Engineer: The target is a NUDIX domain-containing protein from Micrococcales: MTVRSAGILLYRWNTEYRFEVWIAHMGGPFWAHKTDRSWSIPKGEYLDSEDPLTAALREFAEEMGMPAPALDYIPLGAFRQPSGKIITAFAAESDFQPEQIVSNTFALEWPKGSGVIRDFPEIDDARWVGEREARTKLVGGQLPILDALIAHLGKDNPAHQ

The starting design is a 68-residue minibinder: MRTPEEVAEDIYEKKAEYFASTSKKRKDELYNELMALYKEYKAVEGMASPLLNSQVKEFMDQIIWHNQ

Predicted starting complex, target first:
């Protein structure tokens, strides 16, 4: 059975007429001390009976601790990850500006063998970044999602044709 | 049968060896060990929280991507 997830790639234009995207850093010991290839768009798993955009918005709210912006979302497509998981991604232009991110947690015995159970946040940072920074920070399987956004933005800006 | 938490902890430990290794042969061996641990994890993932499952899956996606 193929694992399906859906996610939101928010973008905005900065004062230099360059775009930025909203990405989140994964928390916990799997991603500790990593700054590159350790970030993700907000996303989560859903059952095939749920509409992918509905799932993406629900997961955004769960991960960010506040609702996704109410906007016109553009489908970017479906993106197969190296493990075979499929991410369906949606984009929108937004000035999403949370004062803080409140993340759900997961528990793990850490250090191993210590007998100490600790809670770790699913997401421990989130921010707007430019294209170059997004391309270094995102996990590698999500780079095609960024490419799809860029292609879409190029179609809406014919001066670069 | 190990809990998903116990398997995830072994994956965490193997991660450090994998990224620290500079030998292609050793890195390939560690990759195969990580894949075996992930197979073990998948057999017990139904007993884990959804958030732990998401963390492990995302990490393994990055390892597979890195090794391509």
């Amino acid at each position: 059975m193929t694992v399906r997830s859906a996610g939101i790639l928010l973008y905005r234009w900065n004062t230099e007429y360059r775009f930025e995207v909203w990405i989140a850093h994964m928390g916990g010991p799997f991603w500790a001390h990593k700054t590159d290839r350790s970030w993700s768009i907000p996303k989560g798993e859903y059952l095939d009976s749920e509409d992918p955009l509905t799932a993406a918005l629900r997961e955004f709210a769960e991960e960010m601790g506040m609702p996704a912006p109410a906007l016109d979302y553009i489908p970017l497509g479906a993106f197969r990850q190296p493990s075979g998981k499929i991410i369906t991604a949606f984009a929108a232009e937004s000035d999403f500006q949370p004062e803080q991110i409140v993340s759900n947690t997961f528990a793990l015995e850490w250090p191993k063998g210590s007998g100490v159970i600790r809670d770790f946040p699913e997401i421990d940072d989130a921010r707007w970044v430019g294209e170059r920074e997004a391309r270094t920070k995102l996990v590698g399987g999500q780079l095609p999602i960024l490419d799809a956004l860029i292609a879409h933005l190029g179609k809406d800006n014919p001066a670069h044709q | 049968m190990r809990t998903p938490e116990e398997v995830a902890e072994d994956i965490y430990e193997k991660k450090a060896e994998y990224f620290a290794s500079t030998s292609k042969k050793r890195k390939d061996e560690l990759y195969n060990e990580l894949m075996a641990l992930y197979k073990e994890y998948k057999a017990v993932e139904g007993m884990a929280s959804p958030l732990l499952n998401s963390q492990v899956k995302e990490f393994m996606d990055q390892i597979i991507w890195h090794n391509q």

How does it sit?

Analyst: Binder helix 3 runs from target F106, past F30 and W31, to P82 and G140. Helix 1 lies against target F30 and the stretch from L108 to K112. All structures and outcomes here are computed predictions, with no lab measurement behind them.

Engineer: Does F59I tend to improve or spoil binding?

Analyst: It tends to spoil predicted binding, so the start remains the current lead. On helix 3, F59 rests against target F30 and W31, while isoleucine reaches only W31. A shorter, branched side chain probably covers this aromatic pair less well.

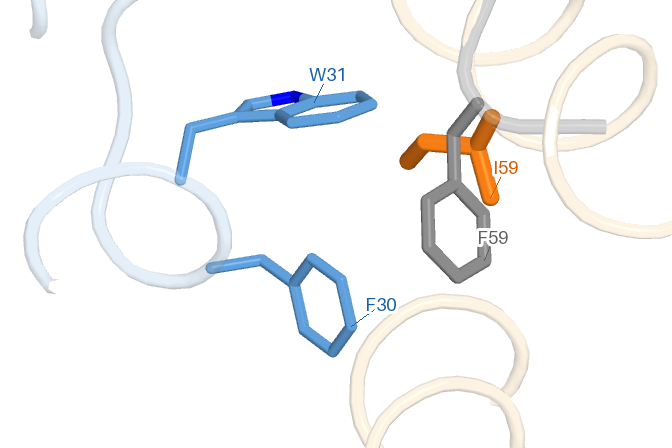
F59I beside target F30 and W31, with the old side chain gray, the new one orange and target residues blue. Each close-up shows one of several predicted models, with close polar atoms joined by dashes; the text counts only contacts that most of the models share.

Engineer: Is binding lower or higher after K57G?

Analyst: Higher, in the prediction, and the change is kept. Glycine gives up a salt bridge from helix 3 to target E45 and only grazes target K85. The contacts don't explain the gain.

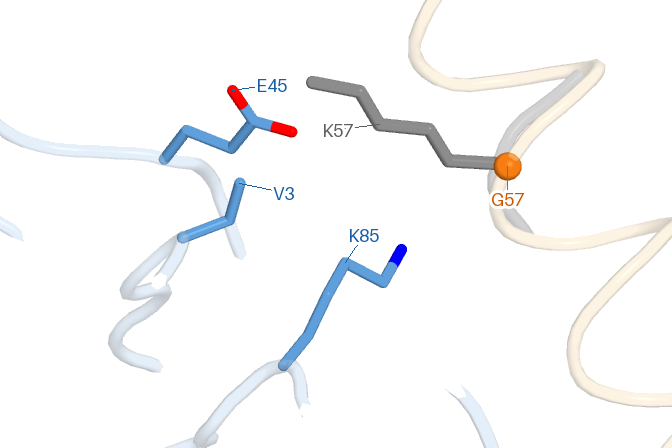
K57G with target V3, E45 and K85.

Engineer: Does adding E9T compromise recognition of the target?

Analyst: No, modelled recognition improves, so the current lead becomes K57G+E9T. On helix 1, both side chains touch target W110 and K112, but threonine removes a negative charge near target E109, which plausibly relieves repulsion.

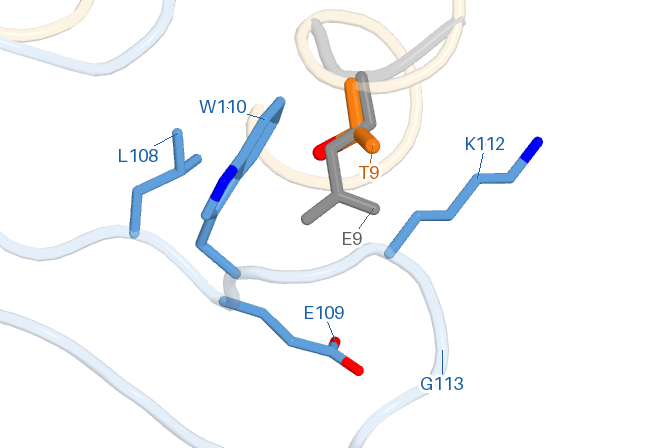
E9T among target E109, W110 and K112.

Engineer: Is the L51M variant a weaker or stronger partner?

Analyst: Apparently neither, as computed, so leucine stays. From helix 3 it contacts target N104, T105, F106 and E122. Methionine keeps only F106, suggesting that the others contribute little.

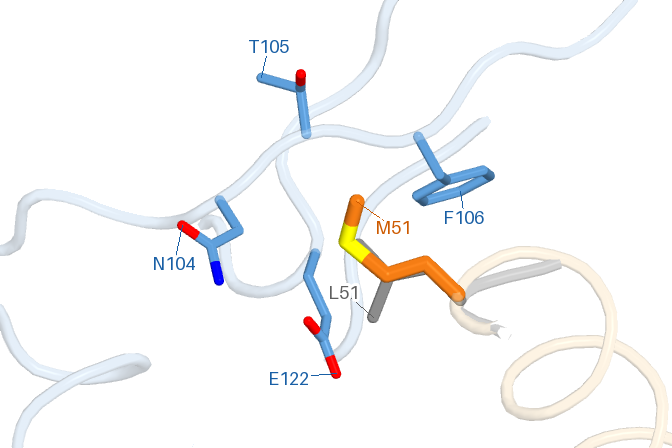
L51M near target N104, T105, F106 and E122.

Engineer: Does Q55L bring stronger binding than the current lead has?

Analyst: No, binding is predicted to weaken, and the change is dropped. Q55, on helix 3, hydrogen-bonds to target W31 and the G27 backbone. Leucine still touches target F106 and adds M26, but that packing seems a poor trade for the hydrogen bonds.

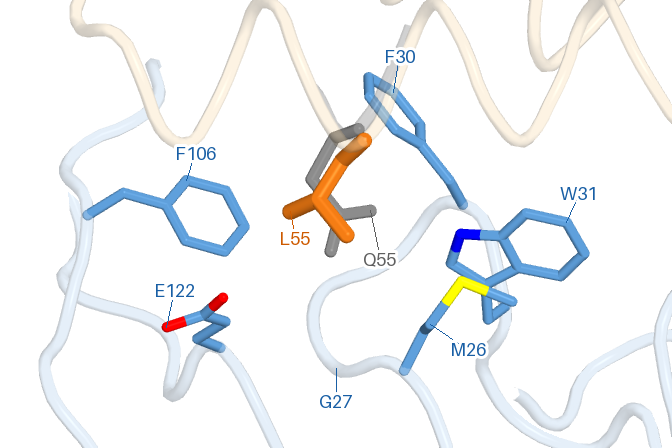
Q55L with target M26, G27, W31 and F106.

Engineer: Would W65Y improve binding or spoil it?

Analyst: It spoils predicted binding badly, so tryptophan stays. Near the end of helix 3, W65 lies against target R37, P82 and G140 and hydrogen-bonds to the G140 backbone. Tyrosine loses R37 and that bond, as does binder Q62. The larger ring with its NH donor may hold this corner together.

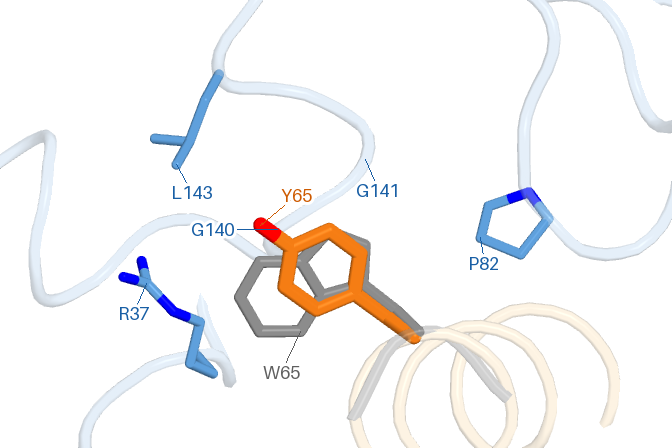
W65Y beside target R37, P82 and G140.

Engineer: After Q62D, is binding higher or lower?

Analyst: Much lower in the model, and glutamine is retained. Aspartate preserves this helix 3 position's contacts with target R37 and the G140 backbone, even adding a salt bridge to R37 and contact with target V139. Binder E13 loses its bridge to target K112, but the contacts don't readily explain so large a drop.

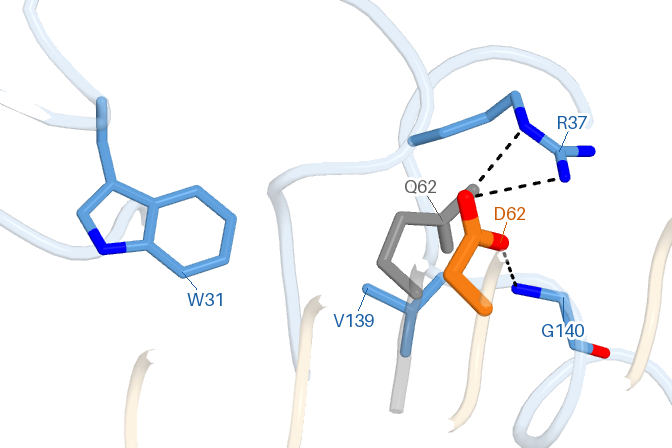
Q62D among target W31, R37, V139 and G140.

Engineer: Is recognition compromised by E13D?

Analyst: No, predicted recognition is essentially unaffected, and E13 stays. The shorter acid on helix 1 stops packing against target K112 but keeps the salt bridge, so the charge may be enough.

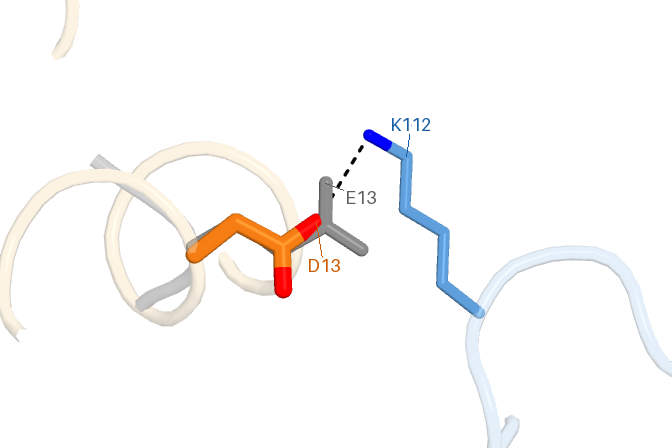
E13D next to target K112.

Engineer: Does E58H make a weaker or stronger partner?

Analyst: A weaker one, the prediction suggests, so it is set aside. E58, on helix 3, touches target M26 and forms salt bridges with target K43 and K85. Histidine keeps M26 and hydrogen-bonds to K43, but a largely neutral ring probably suits these lysines less than an acid does.

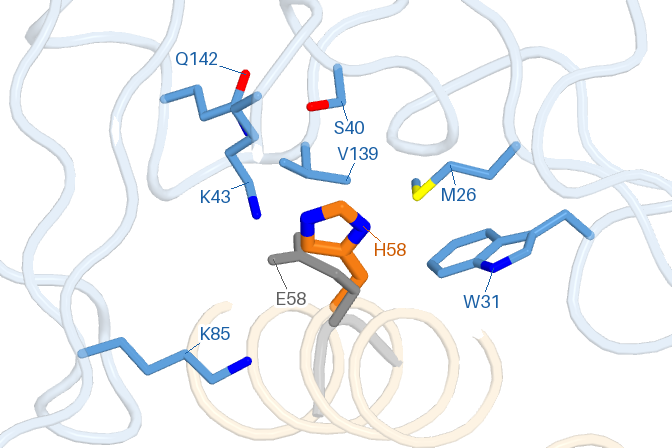
E58H with target M26, K43 and K85.

Engineer: Does K15R strengthen binding?

Analyst: No, computed binding roughly matches the current lead, which stands. On helix 1, lysine only skims target F30 and K34. Arginine settles against K34, where their like charges may offset the added contact.

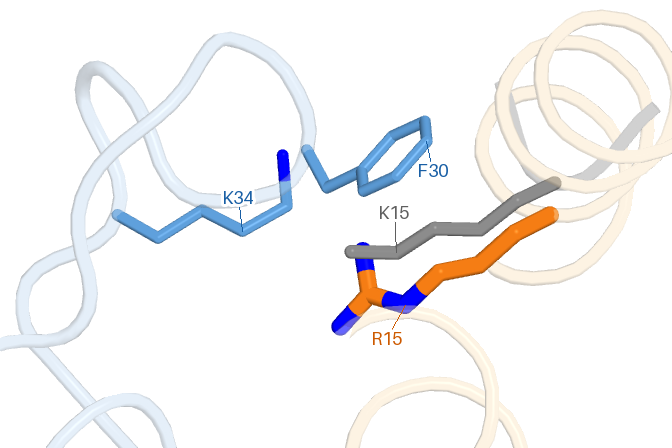
K15R near target F30 and K34.

Engineer: Does the combination T9W+K15R+E58G tend to help or harm binding?

Analyst: It is predicted to harm it and isn't adopted. W9 adds contact with target F30, R15 merely brushes target T35, and G58 forfeits target M26 and the bridges to K43 and K85. Losing the acid is a plausible cause, given E58H, but this round doesn't isolate it.

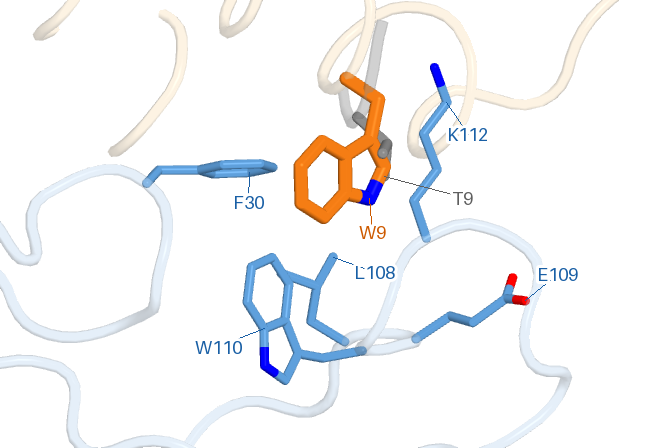
T9W beside target F30, W110 and K112.

Engineer: Is binding lower or higher with D10L+E58H+F59P?

Analyst: Far lower, as predicted, so none is kept. The variant can't be placed reliably, leaving its contacts unknown. It removes the acids paired with target K112, K43 and K85, and the ring against target F30 and W31. Proline may also distort helix 3.

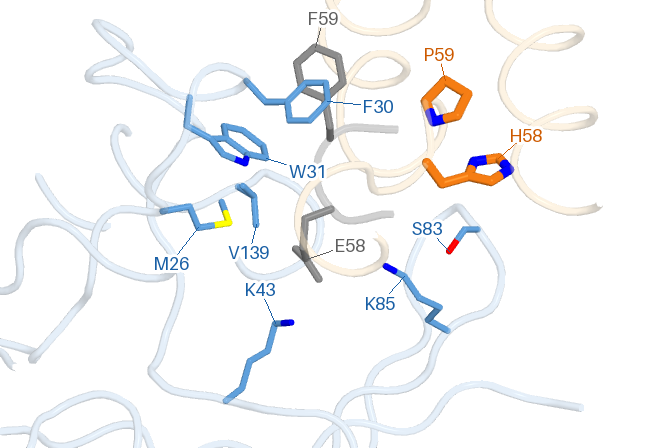
E58H+F59P laid onto the earlier design's pose, with target F30, W31, K43 and K85.

Engineer: Does S54N compromise recognition?

Analyst: No, modelled recognition is about the same, and serine remains. This helix 3 residue hardly reaches target E45, and asparagine adds only a glancing approach to target E122, so the position looks peripheral.

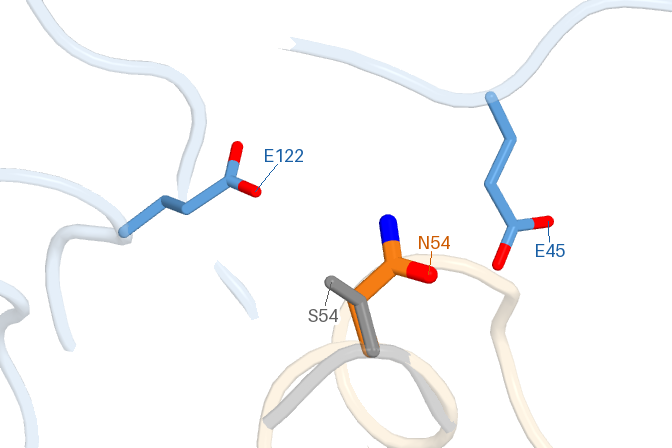
S54N near target E45 and E122.

Engineer: Is D61S+I64V+W65H a stronger or weaker partner?

Analyst: Much weaker, by prediction, so the current lead holds. All three original residues meet target P82 from the end of helix 3. D61 also bonds to target S83 and K85, and W65 reaches target R37 and G140. The smaller replacements yield no dependable binding arrangement, and their effects can't be separated.

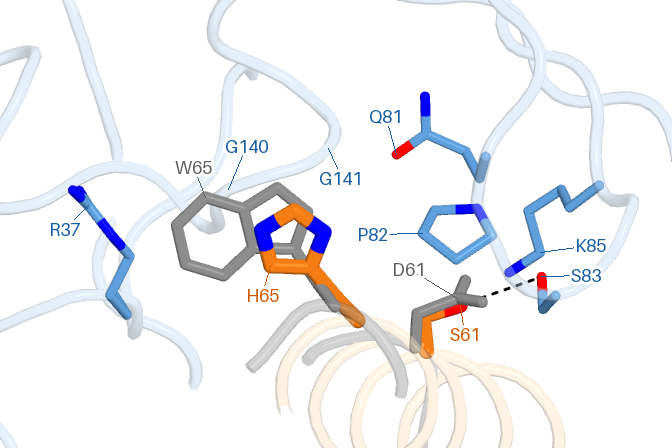
D61S+W65H with target R37, P82, S83, K85 and G140.

Engineer: Does L51S bring about stronger binding?

Analyst: No, expected binding is level with the current lead, which keeps leucine. Serine loses target N104 and T105 but still touches F106 and gains a hydrogen bond to E122. As with methionine, the position appears tolerant.

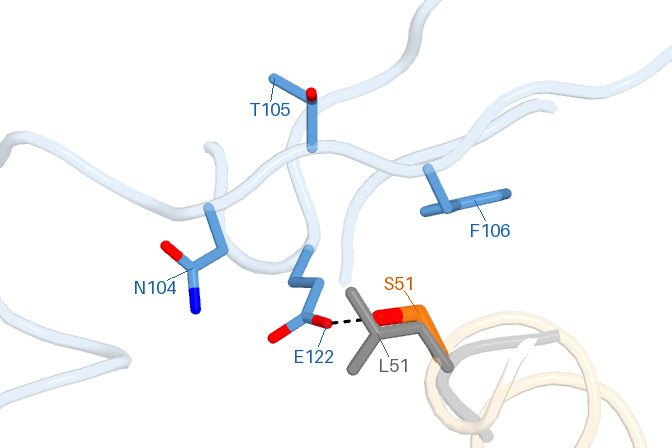
L51S beside target N104, T105, F106 and E122.

Engineer: Does E5S+K15R+F59M tend to improve or spoil binding?

Analyst: It improves predicted binding greatly, and all three join the current lead. On helix 1, position 5 trades contact with target L108 for packing and a backbone hydrogen bond at target E109, while R15 bonds to the target F30 backbone. Flexible M59 retains both target F30 and W31, unlike isoleucine. K15R alone makes little difference and the others aren't tried singly, so the credit belongs to the set.

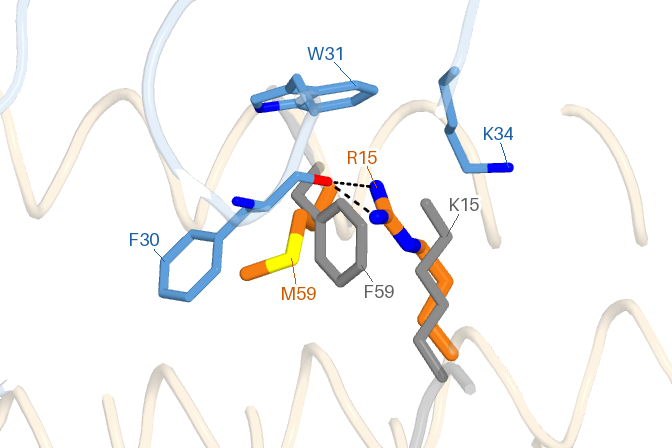
K15R+F59M with target F30, W31 and K34.

Engineer: Is binding lower or higher after T9Y+Y12L+E58I?

Analyst: Lower, as modelled, so these are dropped. Y9 adds target W110 to its K112 contact, and L12 touches target F30 and W110 just as tyrosine does. I58 still meets target M26 and W31 but can't bridge to K43 and K85. That loss fits the other replacements of E58, though any of the three changes could contribute.

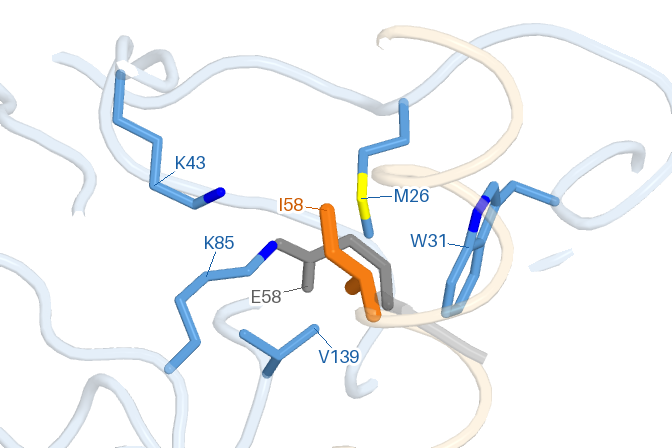
E58I among target M26, W31, K43 and K85.

Engineer: Which design ranks highest overall?

Analyst: E5S+E9T+K15R+K57G+F59M, which ranks far above the start and has a confidently predicted interface: MRTPSEVATDIYEKRAEYFASTSKKRKDELYNELMALYKEYKAVEGMASPLLNSQVGEMMDQIIWHNQ

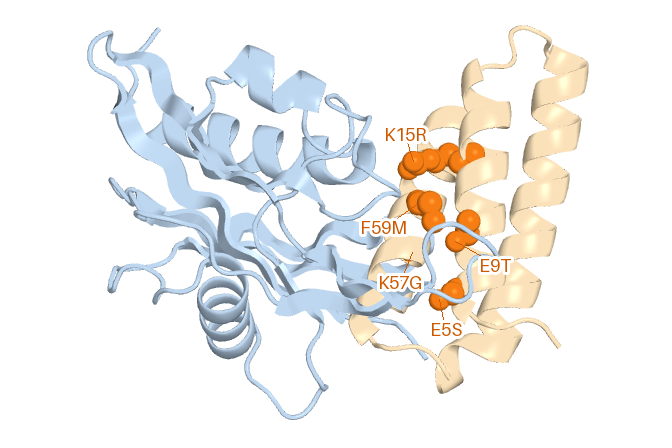
The final complex, with the target pale blue, the binder pale orange and side chains that differ from the start as orange spheres.

Engineer: What does this target want from a binder?

Analyst: The predictions favor a helix 3 that combines packing with well-placed polar groups. That means Q55 hydrogen-bonding to target G27 and W31, an acid at 58 for target K43 and K85, and methionine or phenylalanine at 59 spanning target F30 and W31. They strongly prefer glutamine to aspartate at 62, and tryptophan to tyrosine at 65, by target R37, P82 and G140. Binder D61 and I64 also sit at the interface, though their individual worth is unresolved, and glycine beats lysine at 57 for unclear reasons.

On helix 1, they favor small, uncharged polar residues near target E109, most clearly at position 9, while the best design keeps acids facing target K112. Binder positions 13, 15, 51 and 54 tolerate the single changes tried. The predictions argue against losing the charge at 58, swapping the hydrogen bonds at 55 for hydrophobic contact, putting isoleucine or probably proline at 59, and shrinking the ring at 65.